The target was a cold-shock domain (CSD) protein from the Terrabacteria group: MATGTIETLREDKGFGFIAPDPDYGQRDLFFHRSAVVNNAFDRLRVGERVSFDEEPDPRDPSRKRAVHVRPIEDDG

The starting binder was a nanobody of 116 residues: QLQLVESGGGLVQAGGSLRLSCTASGSALRMGWFRQGPGKEREFVAVILLKIGRTYYVDSVKGRFTISRDNAKNTLYLQMNSLKSEDTAVYYCAAKTSPWAEELYWGKGTRVTVSS

Modelled complex:
């Protein structure tokens, strides 16, 4: 279980990128709309805090992607 | 090609303050500061996600350092307060322009020396 901030969204293409907290915001973590729990991709906004799991990207094992993406409460 | 130019480094006594500046030649997705102390690897200091304004800091500088951006001047700042000898390092401005990019753009660095 990891947390991060949605930094980019391509609503037109059905994916986005998360800036993960443990990496001090240095790397981006790809996610597809199908990785968002409860089919809630279209409700996500840039800047929103999320929790997620990481898994190897099957198309490029040197990269990771996010799954089980879920909104979490903002810190204020 | 994004260019980053740092300034503001110098010699300061422990407990003192310095403000570093980094002027960027173009837009970035995020900008931040790294530092490399004598005999050490380059380490992360602070980052700002420019579209959102959210900031992150390494634990050792929380409460003492503040990253900020002046959009009108296209300039990133690092306000460093309550400086300690372990903050002595060359400080580098860094930027990421795209989520697909694997490499950061880097400035030449500015030296900060904290004397006891």
């Amino acid at each position: 279980m990891a947390t991060g901030t949605i930094e980019t969204l391509r609503e037109d293409k059905g994916f986005g990128f998360i800036a993960p907290d443990p990496d001090y915001g240095q790397r981006d973590l790809f996610f597809h709309r199908s990785a968002v729990v409860n089919n809630a991709f279209d409700r996500l906004r840039v800047g929103e805090r999320v929790s997620f799991d990481e898994e190897p990207d099957p198309r490029d094992p040197s990269r990771k992607r996010a799954v089980h993406v879920r909104p979490i409460e903002d810190d204020g | 090609q994004l260019q980053l130019v740092e300034s503001g480094g110098g010699l300061v006594q422990a407990g003192g303050s310095l403000r570093l500046s980094c002027t960027a030649s173009g837009s970035a997705l995020r900008m931040g500061w790294f530092r490399q102390g004598p005999g050490k690897e380059r380490e992360f200091v602070a980052v700002i996600l420019l579209k959102i304004g959210r900031t992150y800091y390494v634990d050792s500088v929380k409460g003492r350092f503040t990253i900020s951006r002046d959009n009108a001047k296209n300039t990133l700042y690092l306000q460093m307060n309550s400086l300690k000898s372990e903050d002595t390092a060359v400080y580098y401005c860094a930027a990421k322009t795209s989520p697909w990019a694997e490499e950061l753009y880097w400035g030449k660095g500015t030296r900060v020396t904290v004397s006891s």

The site combined several strands of the target with the neighbouring loops. Binder R30 formed salt bridges with target E7 and D28, while binder P99 and W100, in the CDR3 loop, covered an aromatic patch formed by target F15 and F17. Binder L49, I52, R54 and Y56 lay over the surface around target T5 and V46. Residues are numbered sequentially along each chain, without an antibody numbering scheme. Every structure and effect reported here was computed from a prediction of the interface, and none was measured.

Each variant was compared with the parent sequence, meaning the best design up to that point. The first carried E102Y, at a binder glutamate that formed a salt bridge with target R63. It ranked about level with the start and was not kept. The tyrosine lay against R63 and hydrogen bonded to it, suggesting that these contacts could stand in for the charge pair.

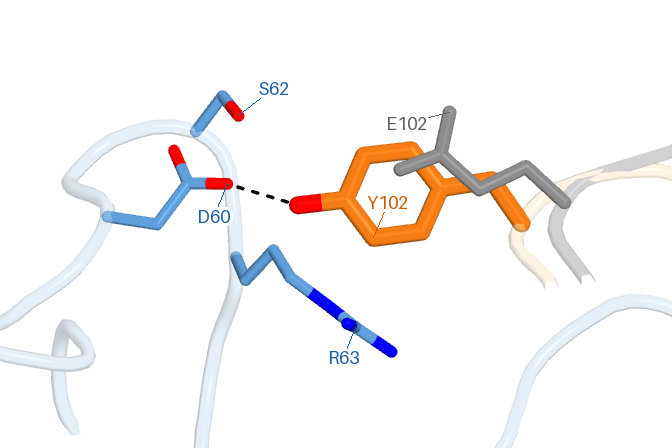
E102Y is shown near target D60, S62 and R63, with the old side chain in gray, the new one in orange and the target's residues in blue. Each close-up shows one of several predicted models, with close polar atoms joined by dashes; the description keeps to bonds found in a majority of the models.

R30L+K51L+R54S removed three positive charges from the binder. Besides its salt bridges, R30 had hydrogen bonded to the backbone of target G25 and R27. K51 had grazed target E7, and R54 had hydrogen bonded to target T5 while lying close to the like-charged R49. Predicted affinity fell, and the binder could not be placed reliably. Loss of the charge pairing at R30 was a plausible cause, although the swaps were not separated.

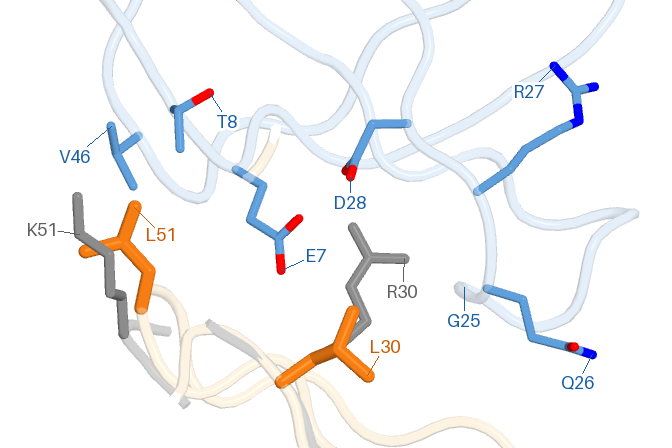
R30L and K51L are laid onto the parent's pose beside target E7, T8, G25 to D28 and V46.

R30Q+R54Y+E102Q put neutral polar side chains in place of the binder's partners for target E7 and D28, for T5 and R49, and for R63, respectively. This variant ranked worse, with no dependable binding arrangement. Glutamine can donate hydrogen bonds but cannot balance two carboxylates as arginine helps to do, so position 30 was again a suspect.

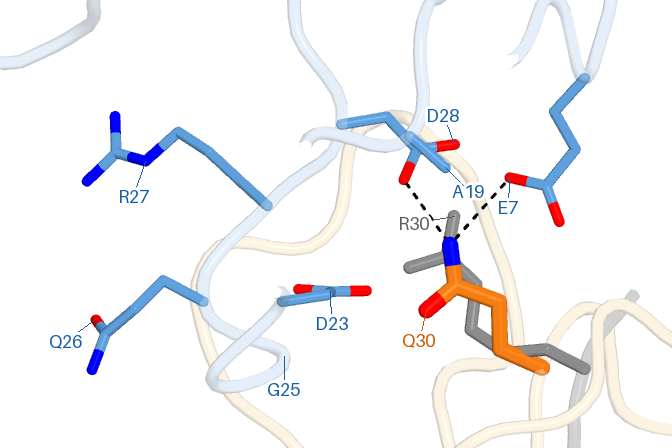
R30Q is shown with target E7, A19, D23 and G25 to D28.

Y56F removed the hydroxyl from a binder tyrosine that hydrogen bonded to target T5. Predicted affinity was essentially unchanged, and the parent sequence stayed. The phenylalanine rested against target Y24, and binder P99 gained a contact with target T8. The hydrogen bond appeared either dispensable or offset by this packing.

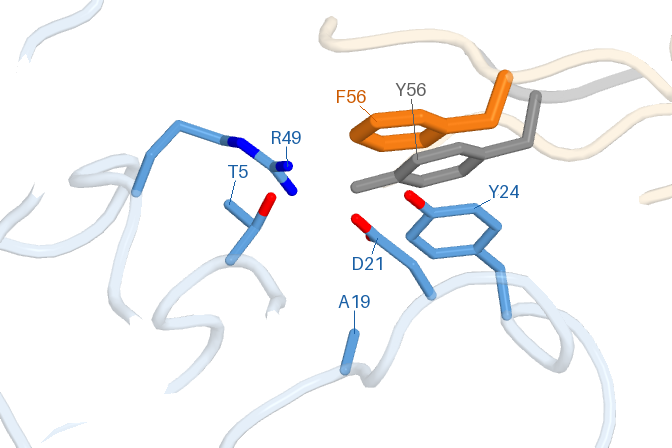
Y56F is shown among target T5, A19, D21, Y24 and R49.

Y56T replaced the same partner of target T5 with a much shorter side chain. The swap was expected neither to help nor to hurt, and it was not adopted. Threonine made no consistent contact with the target, which implied that neither the ring nor its hydrogen bond contributed much in this parent.

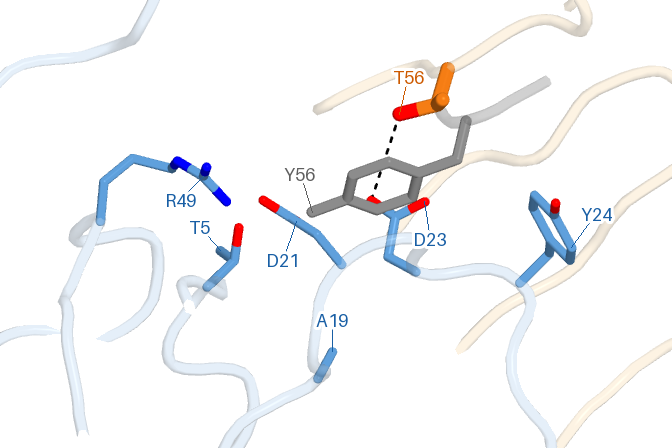
Y56T is shown with target T5, A19, D21, D23, Y24 and R49.

K96T changed a CDR3 lysine that lay against target D28 and formed a salt bridge with it. The variant ranked below the parent, and its position on the target was uncertain. A short, branched threonine probably could not reach the target loop to make up for the lysine's contacts, though the roles of length and charge could not be told apart.

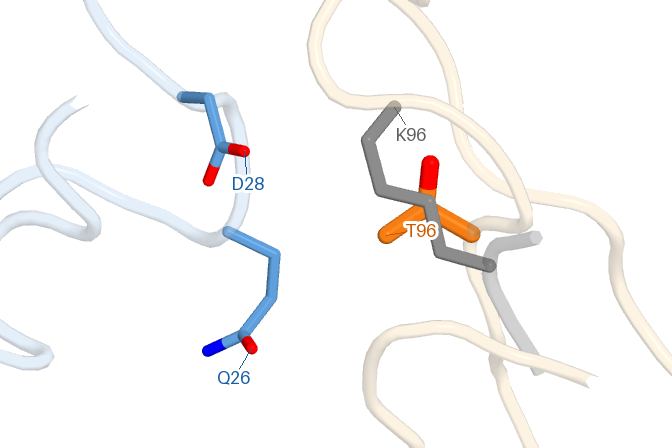
K96T is shown beside target Q26 and D28.

P99K placed a long, charged side chain where the binder's proline had nestled against target F17 and D28. Predicted affinity fell, and no trustworthy model of the complex emerged. Proline both restricts a loop's backbone and offers a compact nonpolar face to an aromatic ring. Lysine presumably gave up these advantages, whatever it might have gained from D28.

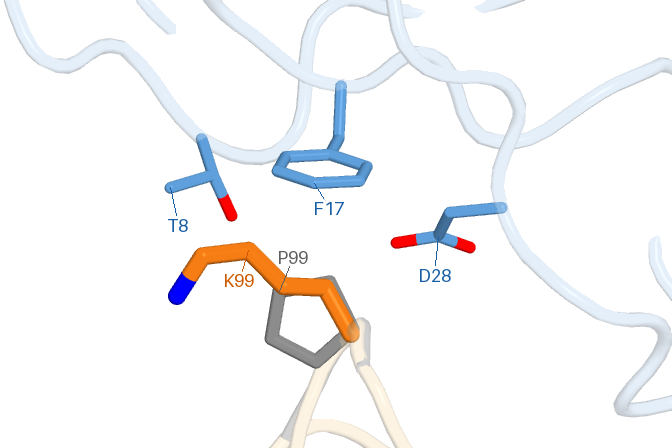
P99K is shown with target T8, F17 and D28.

L29N exchanged a CDR1 leucine, in contact with target E7, for a polar residue of similar size. This swap was expected to hurt. The complex was too uncertain to reveal new contacts, but the leucine may have supplied nonpolar packing that held its loop, including the adjacent binder R30, in place.

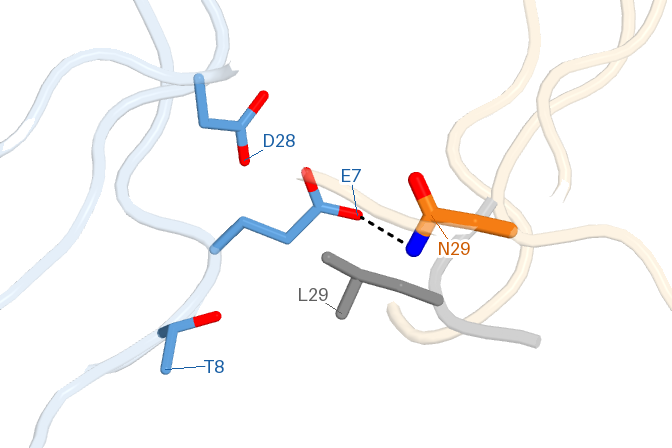
L29N is shown near target E7, T8 and D28.

R30N+Y56L+P99K altered the arginine paired with target E7 and D28, the tyrosine bonded to T5, and the proline against F17 and D28. It ranked worse and lacked a well-defined placement. P99K had done the same alone, so this result said little about the other two swaps.

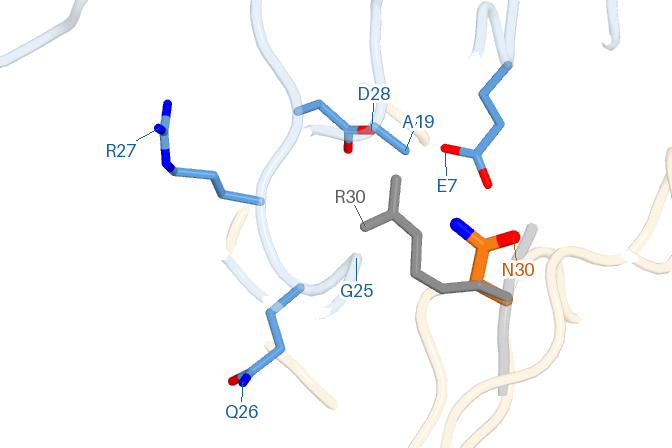
R30N is laid onto the parent's pose beside target E7, A19 and G25 to D28.

L29D+P99Y+W100L changed the leucine touching target E7 and both binder residues covering target F15 and F17. Modelled affinity fell, and the binding geometry was unresolved. Aspartate may have been repelled by E7, and the CDR3 swaps may have spoiled the fit to the aromatic patch, but no single swap could be blamed.

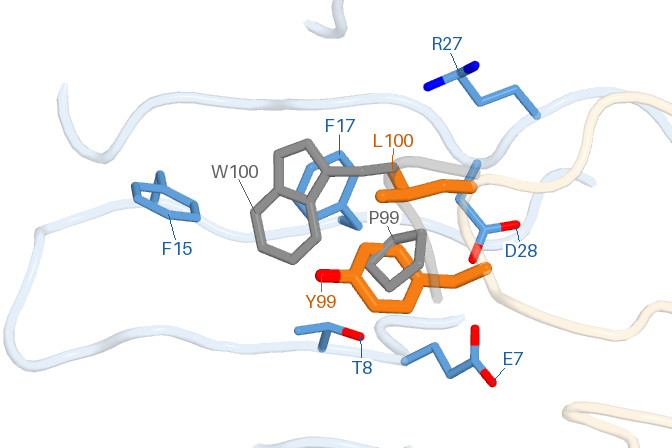
P99Y and W100L are shown with target E7, T8, F15, F17, R27 and D28.

K96L+E102Y+E103S removed three charges from CDR3. K96 had paired with target D28 and E102 with target R63, while E103 had no regular partner on the target. The variant ranked better and became the parent sequence. L96 and Y102 both lay against target R27, and S103 still made no lasting contact. Binder P99 gained a contact with target T8, whereas binder R30 lost its hydrogen bond to the R27 backbone, and binder L49 and R54 lost packing against target A19 and T5, respectively.

An arginine such as R27 has a hydrocarbon stem and a flat head that can accommodate leucine and tyrosine, so this packing may have outweighed the lost salt bridges. Leucine also reaches farther than the threonine tried at 96. E102Y alone had been neutral, suggesting that the gain needed at least one of the other swaps.

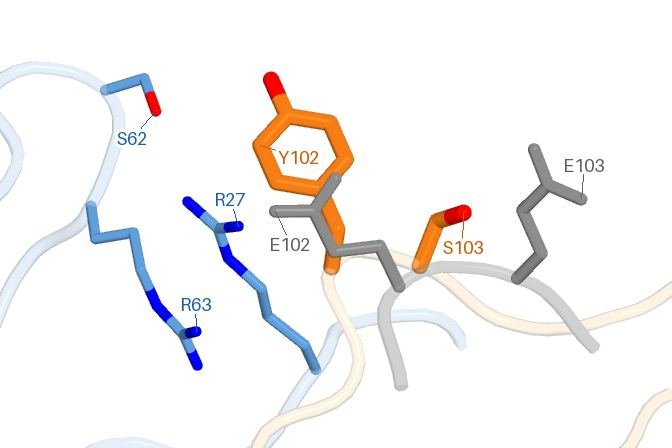
E102Y and E103S are shown near target R27, S62 and R63.

R54P was made in the new parent, where binder R54 lay against target G47 and hydrogen bonded to its backbone. Predicted affinity fell. Proline only brushed target T5, and binder I52 lost contact with target V46 and G47, while binder L50 came against E7 and V46. Proline cannot donate the hydrogen bond, and its constrained backbone probably rearranged the CDR2 loop as well.

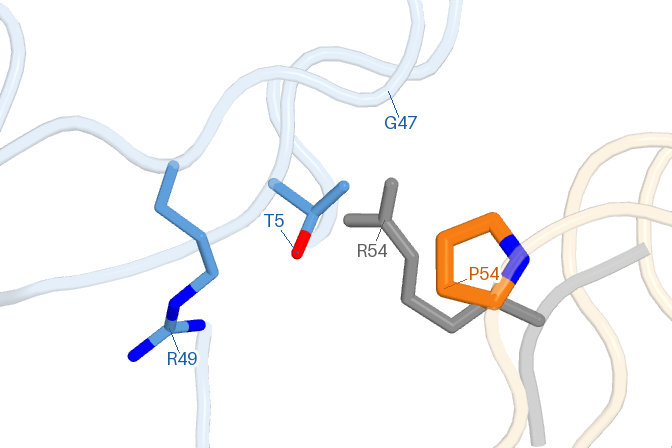
R54P is shown with target T5, G47 and R49.

K51N+L96R+Y102E changed the lysine that skimmed target E7 and put charges back at both binder positions touching target R27. The combination was expected to hurt. N51 hydrogen bonded to the backbone of target E7, R96 bonded to that of G25 and Q26, and E102 recovered the salt bridge with R63. Binder P99 gained contact with target D28, but binder F44 and L104 parted from target Y24 and Q26, respectively. Taken together, the added polar contacts apparently did not repay the lost packing.

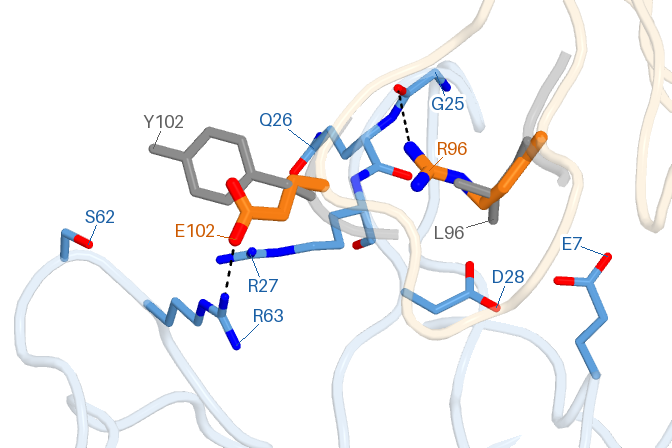
Y102E and L96R are shown with target E7, G25 to D28, S62 and R63.

Y102N substituted a small amide for the binder ring lying against target R27. The ranking barely moved, so Y102 was retained. Asparagine hydrogen bonded to target R27 and R63. As with E102Y, position 102 seemed able to engage the nearby arginines in more than one way.

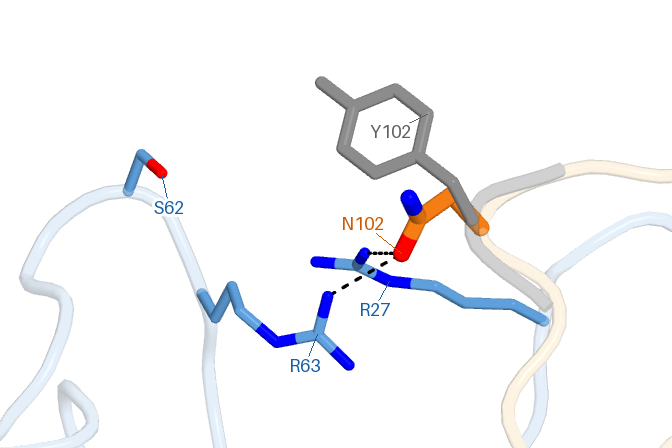
Y102N is shown beside target R27, S62 and R63.

V47I added one carbon to a binder residue just before CDR2 that touched target Y24. Predicted affinity rose sharply, and the variant became the parent sequence. I47 and binder F44 now lay against target P22 in place of Y24. Binder F34 moved from target G25 to Q26, binder L49 regained target A19, and binder R30 lost a hydrogen bond to the Y24 backbone. The slightly larger nonpolar side chain seemed to favor a different, closer fit between the nanobody framework and the target's P22 to Q26 segment.

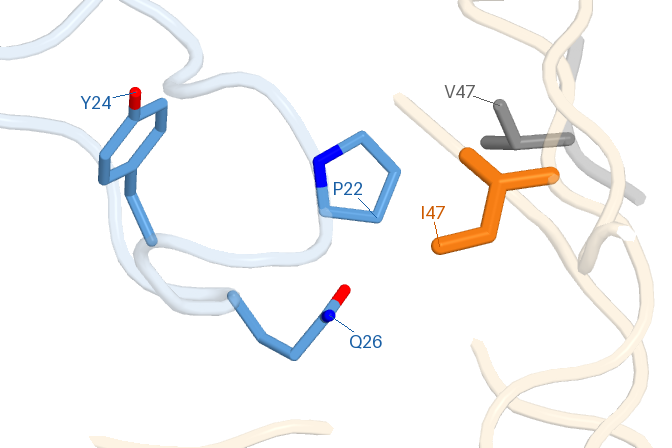
V47I is shown with target P22, Y24 and Q26.

P99Y replaced the binder proline that rested on target F17 and D28 and, in this parent, hydrogen bonded through its backbone to target R63. It ranked far worse, and no reliable complex was predicted. Together with P99K, this suggested that the position suited a compact, rigid residue, and that a larger one disrupted the loop whether charged or aromatic.

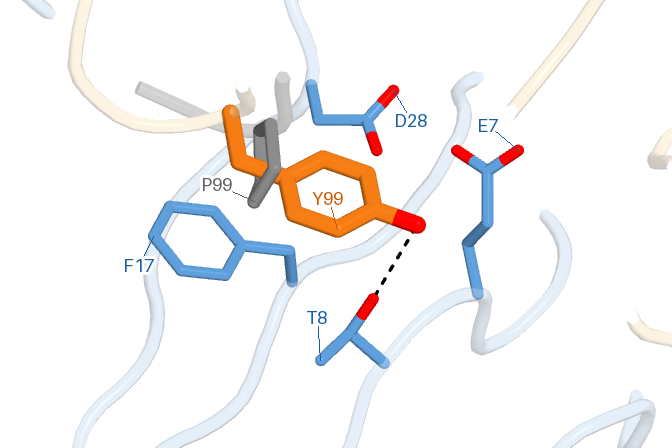
P99Y is shown among target E7, T8, F17 and D28.

The best design overall carried V47I+K96L+E102Y+E103S, ranked far better than the start and had a confidently predicted interface: QLQLVESGGGLVQAGGSLRLSCTASGSALRMGWFRQGPGKEREFVAIILLKIGRTYYVDSVKGRFTISRDNAKNTLYLQMNSLKSEDTAVYYCAALTSPWAYSLYWGKGTRVTVSS

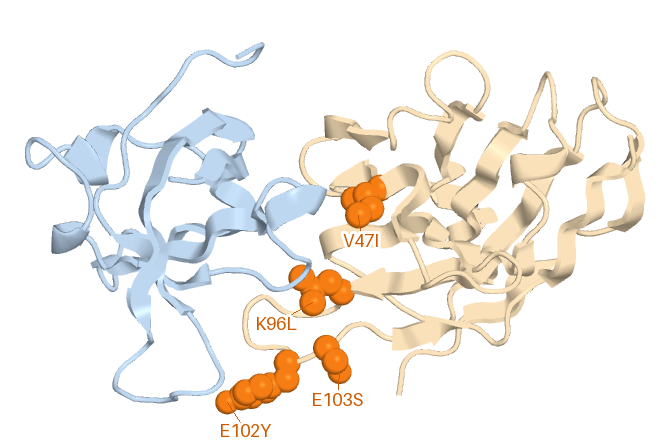
The whole final complex is shown with the target in pale blue, the binder in pale orange and the side chains that differ from the start as orange spheres.

For this target, the predictions favored a binder with proline at 99 and a broad aromatic residue at 100 over target F15 and F17, with the backbone of binder residues 99 to 101 hydrogen bonding to target R63. They also favored leucine at 29 and an arginine at 30 bridging target E7 and D28. Single swaps supported P99 and L29, whereas R30 and W100 were changed only in combinations. Nonpolar L49 and I52, never varied, covered target T5, A19, V46 and G47, and binder R54 added hydrogen bonds to T5 and the G47 backbone and a salt bridge with target D74.

The clearest predicted gain came from isoleucine at 47, packed with binder F44 against target P22. The uncharged set of L96, Y102 and S103 was favored as a group, although of these only Y102 contacted the target in the final model, at D60 and R63. Positions 56 and 102 tolerated quite different side chains. The predictions argued against lysine or tyrosine at 99, asparagine at 29, proline at 54, threonine at 96 and, less directly, removing the charge at 30 or trading nonpolar packing for extra polar contacts.